Mutating a minibinder against a lectin-like protein

The target is a lectin-like protein from Polypteridae: MATTLGLLLAAFIISTVTDVSYGLDSCEPGWVSYSNKCYQYFPMRKAWIDAELYCISLGGNLASVHSSIANQFITSLIRSRDSSGPSSWLGGSNCVRTSSWLWTDGSQWDFTNWNPFEPNNVGGNEKCFNTNFMVQGGWNDIDCSNQYPFVCMKNKPLKPWSGEERSHERH

The starting minibinder is: DDEEDDKYLKDNYQVIKDFLKDGEPSEDEKEVIRTILKNIFEDEKLKEKFIEMAKDSKSVMSMVEEVLKNQ

The predicted pose of the binder on its target:
Amino acid sequence: MATTLGLLLAAFIISTVTDVSYGLDSCEPGWVSYSNKCYQYFPMRKAWIDAELYCISLGGNLASVHSSIANQFITSLIRSRDSSGPSSWLGGSNCVRTSSWLWTDGSQWDFTNWNPFEPNNVGGNEKCFNTNFMVQGGWNDIDCSNQYPFVCMKNKPLKPWSGEERSHERH
Amino acid sequence: DDEEDDKYLKDNYQVIKDFLKDGEPSEDEKEVIRTILKNIFEDEKLKEKFIEMAKDSKSVMSMVEEVLKNQ
């Protein structure tokens, strides 16, 4: 009886230690963990929809931003990969209806950092936005067909990241 | 101005603290922290204000010292 209880407790302890020891909040290599999400900057230039589809193929969306602190993180992420801080796509669009901005990830549109007098919809065809337009962290609406680098965001993995999985994912 | 500088520094300090709160950051996360610090340190006034803001945080000051050593 005592031996059976000891084995059950040991199995429980081993299971919990394994879960704790391997970075439940870790993102895969190349992705930056921030605010319970994983982010990556991609330097290849794509039209907004192609950038979104690329993020979707990775299990995510173009990034959404919900605070000035998160906006500063995004600005710094871009600069950490390209020190020029190039203008980059994020996940906002009003292409369905001009009065309604939406994030592709379905989160609430509850924060903006538009440059002065933006969005101005120049030419009636500016339905997407980029960040780092003219000033770092500043947003500008622009034609979705322009090609920019971009930031993807995805949820952290449901399972802990492990060294064996990381080595097998590389080709 | 001073209000904009203080907001900028506070937001960046919070980003760094967010990276450091859950244990050792990954190398990718550290590169973002280093970028934040290098950008702040390009302006001597902002550098002095940031170090004063962060002086009591051992983890943040460890990253500050790493950046300063490699400049």

All structures and binding changes here are computed, so treat them as plausible estimates rather than measurements.

Problem: What do K7L and E31D do to the starting design?

Solution: Computed binding drops sharply. Binder Lys7 only grazes target Ser68, and binder Glu31 grazes target Ser80 and Arg81. The mutant has no reliable placement, which such light contacts do not explain.

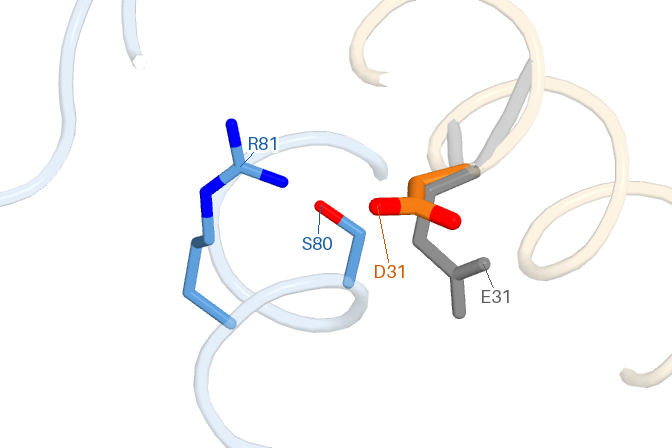
E31D on the earlier pose near Ser80 and Arg81, with the old side chain gray, the new one orange and target residues blue. In every panel, a dashed line is a polar contact in that particular model; only those that persist from model to model count as bonds in the text.

Problem: How does the starting design respond to D11M and D28Y?

Solution: Computed binding falls steeply, and the pose becomes uncertain. In the binder's first helix, Asp11 hydrogen-bonds to target Ser68. In its second, Asp28 hydrogen-bonds to the target's Gly30 backbone and forms a salt bridge with Arg81. Both carboxylates are removed, so either loss could matter.

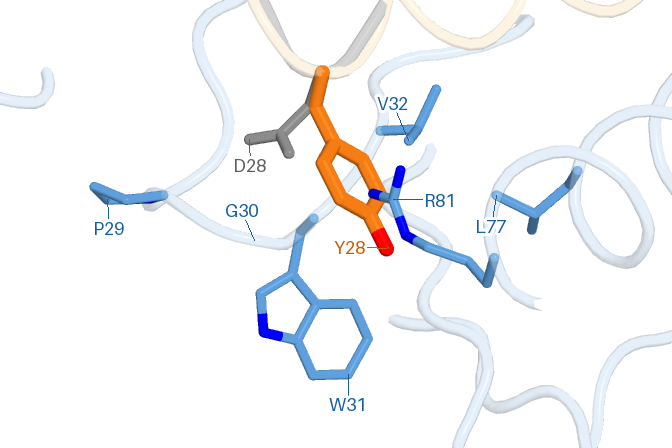
D28Y on the earlier pose, beside target Gly30 and Arg81.

Problem: What about E29F with V32T?

Solution: Computed binding goes far down, with no dependable pose. Binder Glu29 lightly brushes the target, while binder Val32 nestles against target Val32, Ser76 and Leu77. Threonine's hydroxyl may suit that largely greasy patch poorly, though the bulky phenylalanine could also contribute.

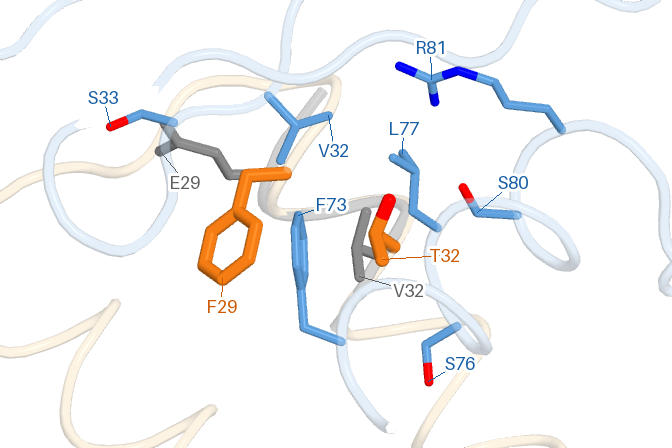
V32T and E29F on the earlier pose, around target Val32, Ser33 and Leu77.

Problem: Where do Y8E and D28E take the starting design?

Solution: To much lower computed binding, without a trustworthy pose. Binder Tyr8 gives up the ring that rests on target Gln72. D28E keeps its charge, but the extra carbon might misalign it with target Gly30 and Arg81.

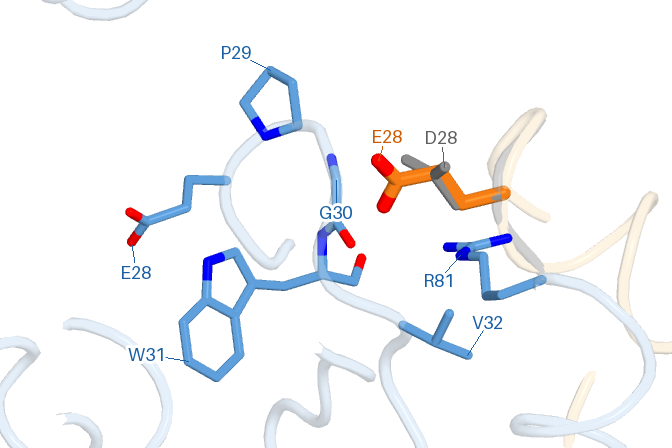
D28E on the earlier pose, near target Gly30 and Arg81.

Problem: What happens with K7R and D28W?

Solution: Computed binding goes down. Binder Arg7 finds no lasting contact. Binder Trp28 lies against the target's Pro29 and Gly30 loop, but lacks aspartate's hydrogen bond and salt bridge, and packing seems a poor substitute. The starting design stays.

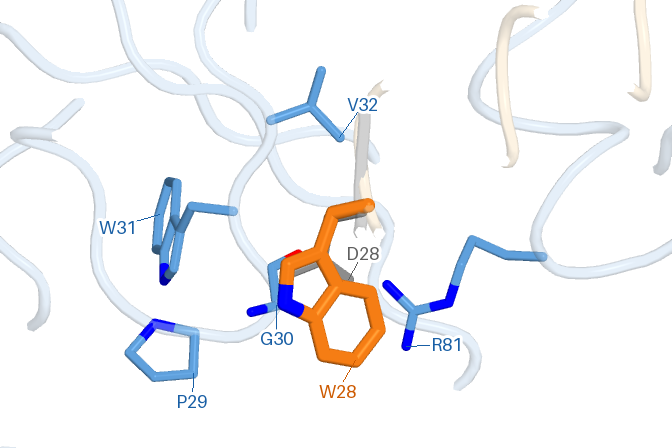
D28W beside target Pro29, Gly30 and Arg81.

Problem: How do V15F and V32A fare?

Solution: They bring a large fall in computed binding and no clear pose. Binder Val15 sits against target Ile69 and Phe73, where a ring may be too big. Alanine at binder position 32 may be too small to cover target Val32 and Leu77.

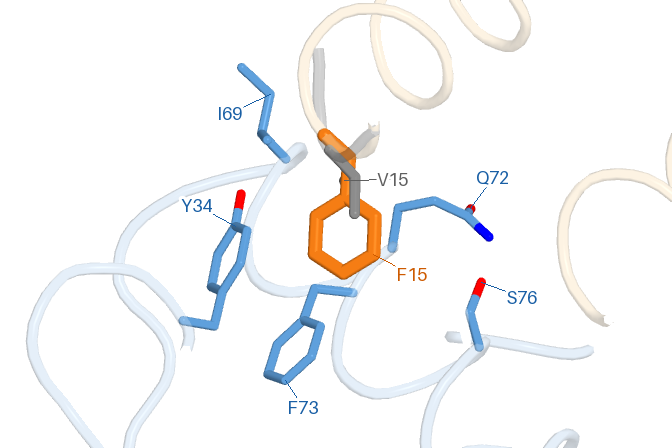
V15F on the earlier pose, near target Ile69 and Phe73.

Problem: What is the effect of D18E and E31V?

Solution: Computed binding goes up, making this the best design so far. Binder Asp18 hydrogen-bonds to target Tyr34. Glu18 still leans on that ring but bonds to the target's Ser35 backbone instead, plausibly thanks to its longer reach. Binder Val31 only skims target Ser80, and binder Val15 picks up target Gln72. Both mutations are kept.

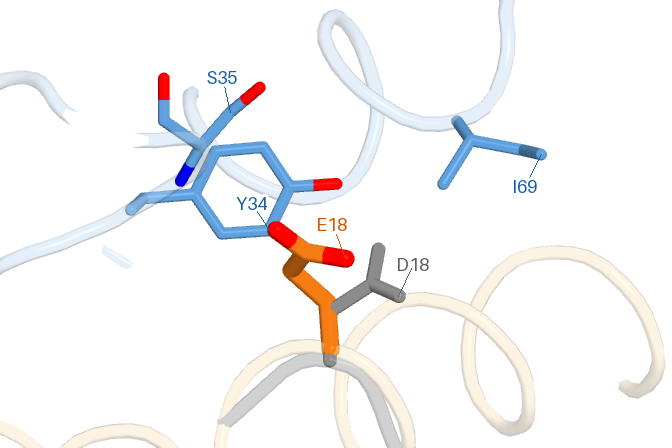
D18E beside target Tyr34 and Ser35.

Problem: What does adding Q14E and N39Q do?

Solution: Computed binding rises, and both carry forward. Binder Glu14 rests on target Ile69 just as glutamine did. Binder Gln39 keeps asparagine's hydrogen bond to target Arg79 and also lies against it. The longer amide may fit better, though the pair cannot be separated.

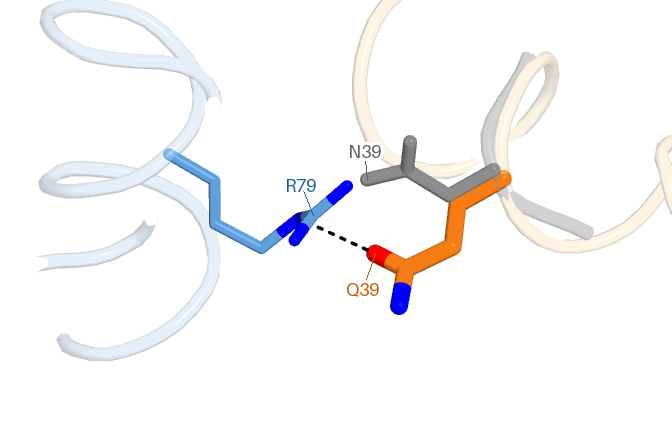
N39Q next to target Arg79.

Problem: How do D11K and E29S compare with the best design so far?

Solution: Computed binding is about level, so neither is kept. Binder Lys11 touches target Ser68 and Gln72, but loses the Ser68 hydrogen bond and the Ile69 contact. In the best design so far, binder Glu29 packs against target Val32 and Ser33 and bonds to the Ser33 backbone. Serine retains just that bond.

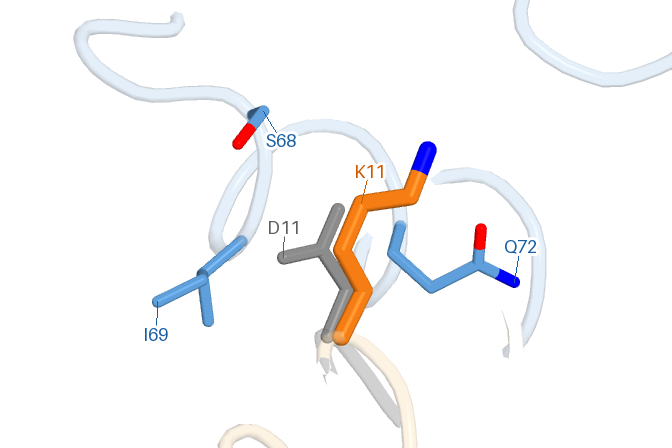
D11K near target Ser68, Ile69 and Gln72.

Problem: And E29Q with T35D?

Solution: Computed binding hardly moves. Binder Gln29 preserves the bond to the target's Ser33 backbone. Binder Asp35 contacts target Arg79 and Ser80 as threonine did, adding a salt bridge to Arg79, and binder Asp28 regains its bridge to target Arg81. Exposed charge pairs often gain little over contact with water. Both mutations are set aside.

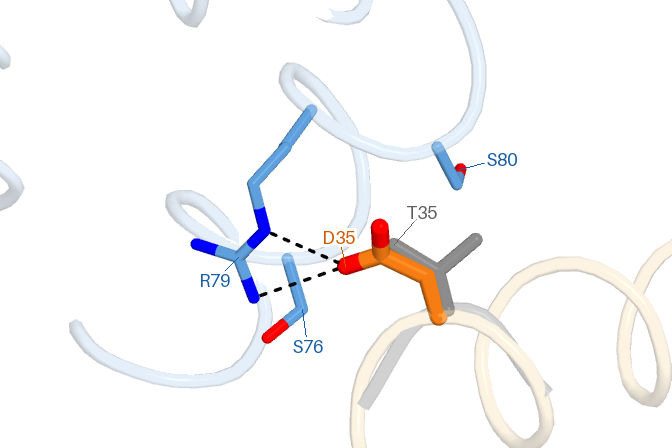
T35D beside target Arg79 and Ser80.

Problem: What follows from E18D and E29L?

Solution: Computed binding plunges, and the pose is unresolved. Shortening binder Glu18 may pull it away from target Ser35, while leucine's side chain cannot hydrogen-bond to target Ser33. The starting design holds a pose with Asp18, which casts more suspicion on the leucine.

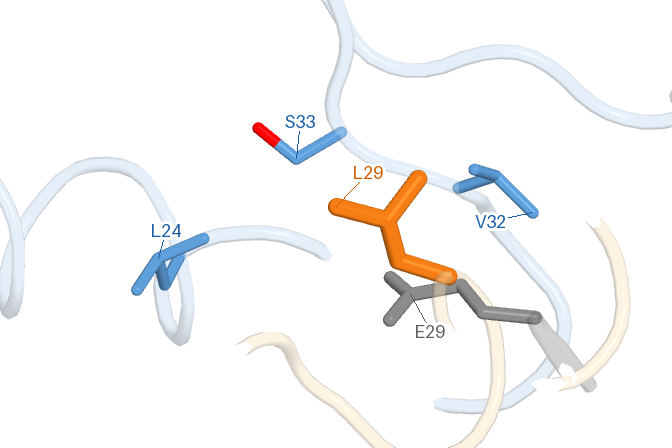
E29L near target Val32 and Ser33.

Problem: What do F19L and E29Q do together?

Solution: Computed binding goes up, and this becomes the best design so far. Binder Phe19 touches target Val32, Tyr34 and Phe73, whereas Leu19 touches only Tyr34. Binder Gln29 keeps the bond to target Ser33. Elsewhere, binder Val32 reaches target Phe73, binder Glu18 settles against target Ser35, and the Asp28 salt bridge returns. The smaller leucine may let its neighbors seat better, though it is never tested alone.

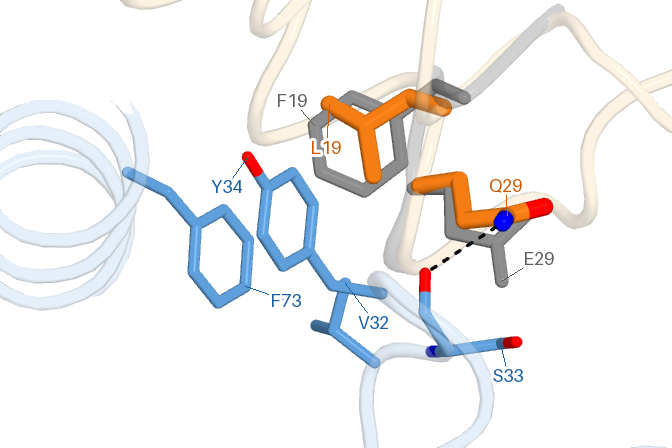
F19L and E29Q around target Val32, Ser33, Tyr34 and Phe73.

Problem: How does the design take Y8I and V15P?

Solution: Computed binding is far lower, with no credible pose. Binder Tyr8 now merely grazes target Gln72, but binder Val15 contacts target Ile69, Gln72 and Phe73. Proline lacks the backbone hydrogen a helix needs, so it probably distorts this stretch.

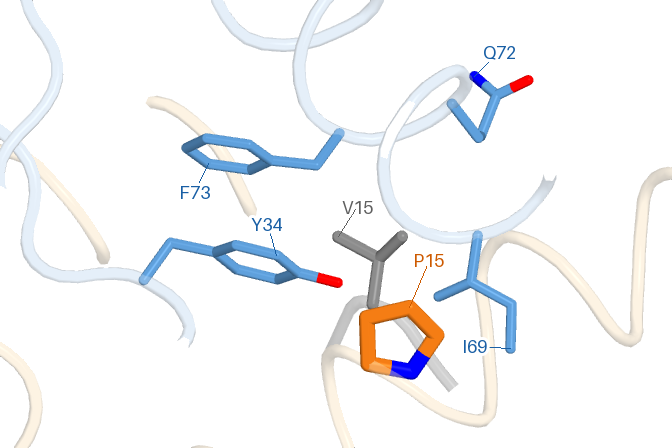
V15P on the earlier pose, near target Ile69, Gln72 and Phe73.

Problem: What comes of E18I and V32G?

Solution: A steep loss of computed binding, and no settled pose. Isoleucine cannot make binder Glu18's hydrogen bond to target Ser35. Glycine removes the binder side chain facing target Val32, Phe73, Ser76 and Leu77, and also tends to weaken helices. Either could be responsible.

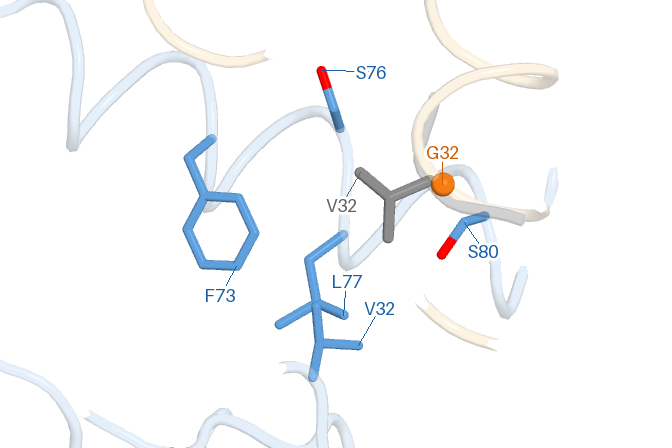
V32G on the earlier pose, facing target Val32, Phe73 and Leu77.

Problem: What changes with K21L and Q29W?

Solution: Computed binding declines, so neither is kept. Binder Lys21 brushes target Ser35 and Asn36, while leucine makes no steady contact. Binder Trp29 skims target Val32 and loses the Ser33 backbone bond, and binder Glu18 lets go of target Ser35. New contacts, including binder Asp22 bonding to target Ser33, apparently fail to compensate.

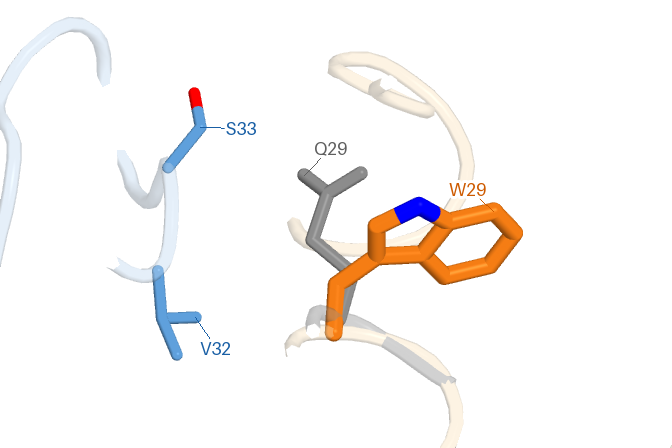
Q29W beside target Val32 and Ser33.

Problem: What about Y8N and D11L?

Solution: Computed binding stays much the same, and neither carries forward. Binder Asn8 grazes target Gln72 as tyrosine did. Binder Leu11 covers target Ser68, Ile69 and Gln72 without aspartate's hydrogen bond. Binder Lys7 and Glu18 also lose hydrogen bonds, perhaps offset by binder Leu19 reaching target Phe73.

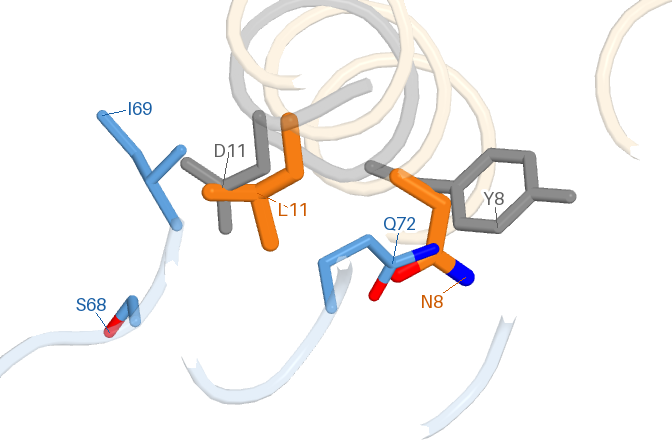
D11L and Y8N near target Ser68, Ile69 and Gln72.

Problem: How do E27K and M53I affect the design?

Solution: They leave computed binding essentially unchanged and are not kept. Binder position 27, in the second helix, and position 53, in the third, make no steady target contact before or after, which likely explains it.

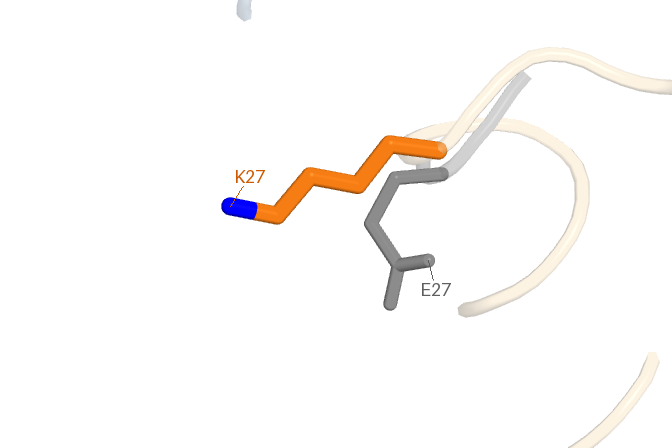
E27K, with no target residue close enough to draw.

The best design overall carries Q14E, D18E, F19L, E29Q, E31V and N39Q, and its computed binding is far above the starting design's: DDEEDDKYLKDNYEVIKELLKDGEPSEDQKVVIRTILKQIFEDEKLKEKFIEMAKDSKSVMSMVEEVLKNQ

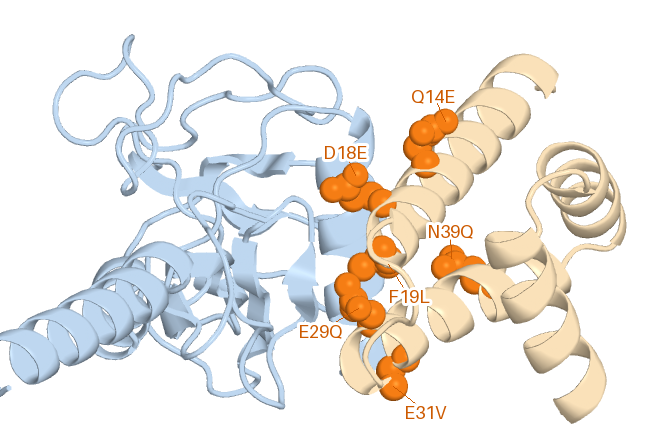
The final complex, with the target pale blue, the binder pale orange and side chains changed from the start as orange spheres.

The predictions favor modest hydrophobic side chains at the center of the interface: binder Val15 against target Ile69 and Phe73, Leu19 against Tyr34, and Val32 against the target's Val32, Phe73 and Leu77, with binder Ile36 nearby on target Ser76.

Around that center, they favor polar groups of suitable reach. Binder Glu18, Asp28 and Gln29 bond to the target backbone at Ser35, Gly30 and Ser33, and Asp28 also pairs with target Arg81. Binder Asn12 and Gln39 bond to target Gln72 and Arg79. Binder positions 8, 11 and 35 appear more forgiving.

The changes to avoid are replacing binder Val15, Asp28 or Val32, and putting large hydrophobic residues at binder position 29. Each lowers computed binding whenever it is tried, though always alongside a second mutation that may share the blame.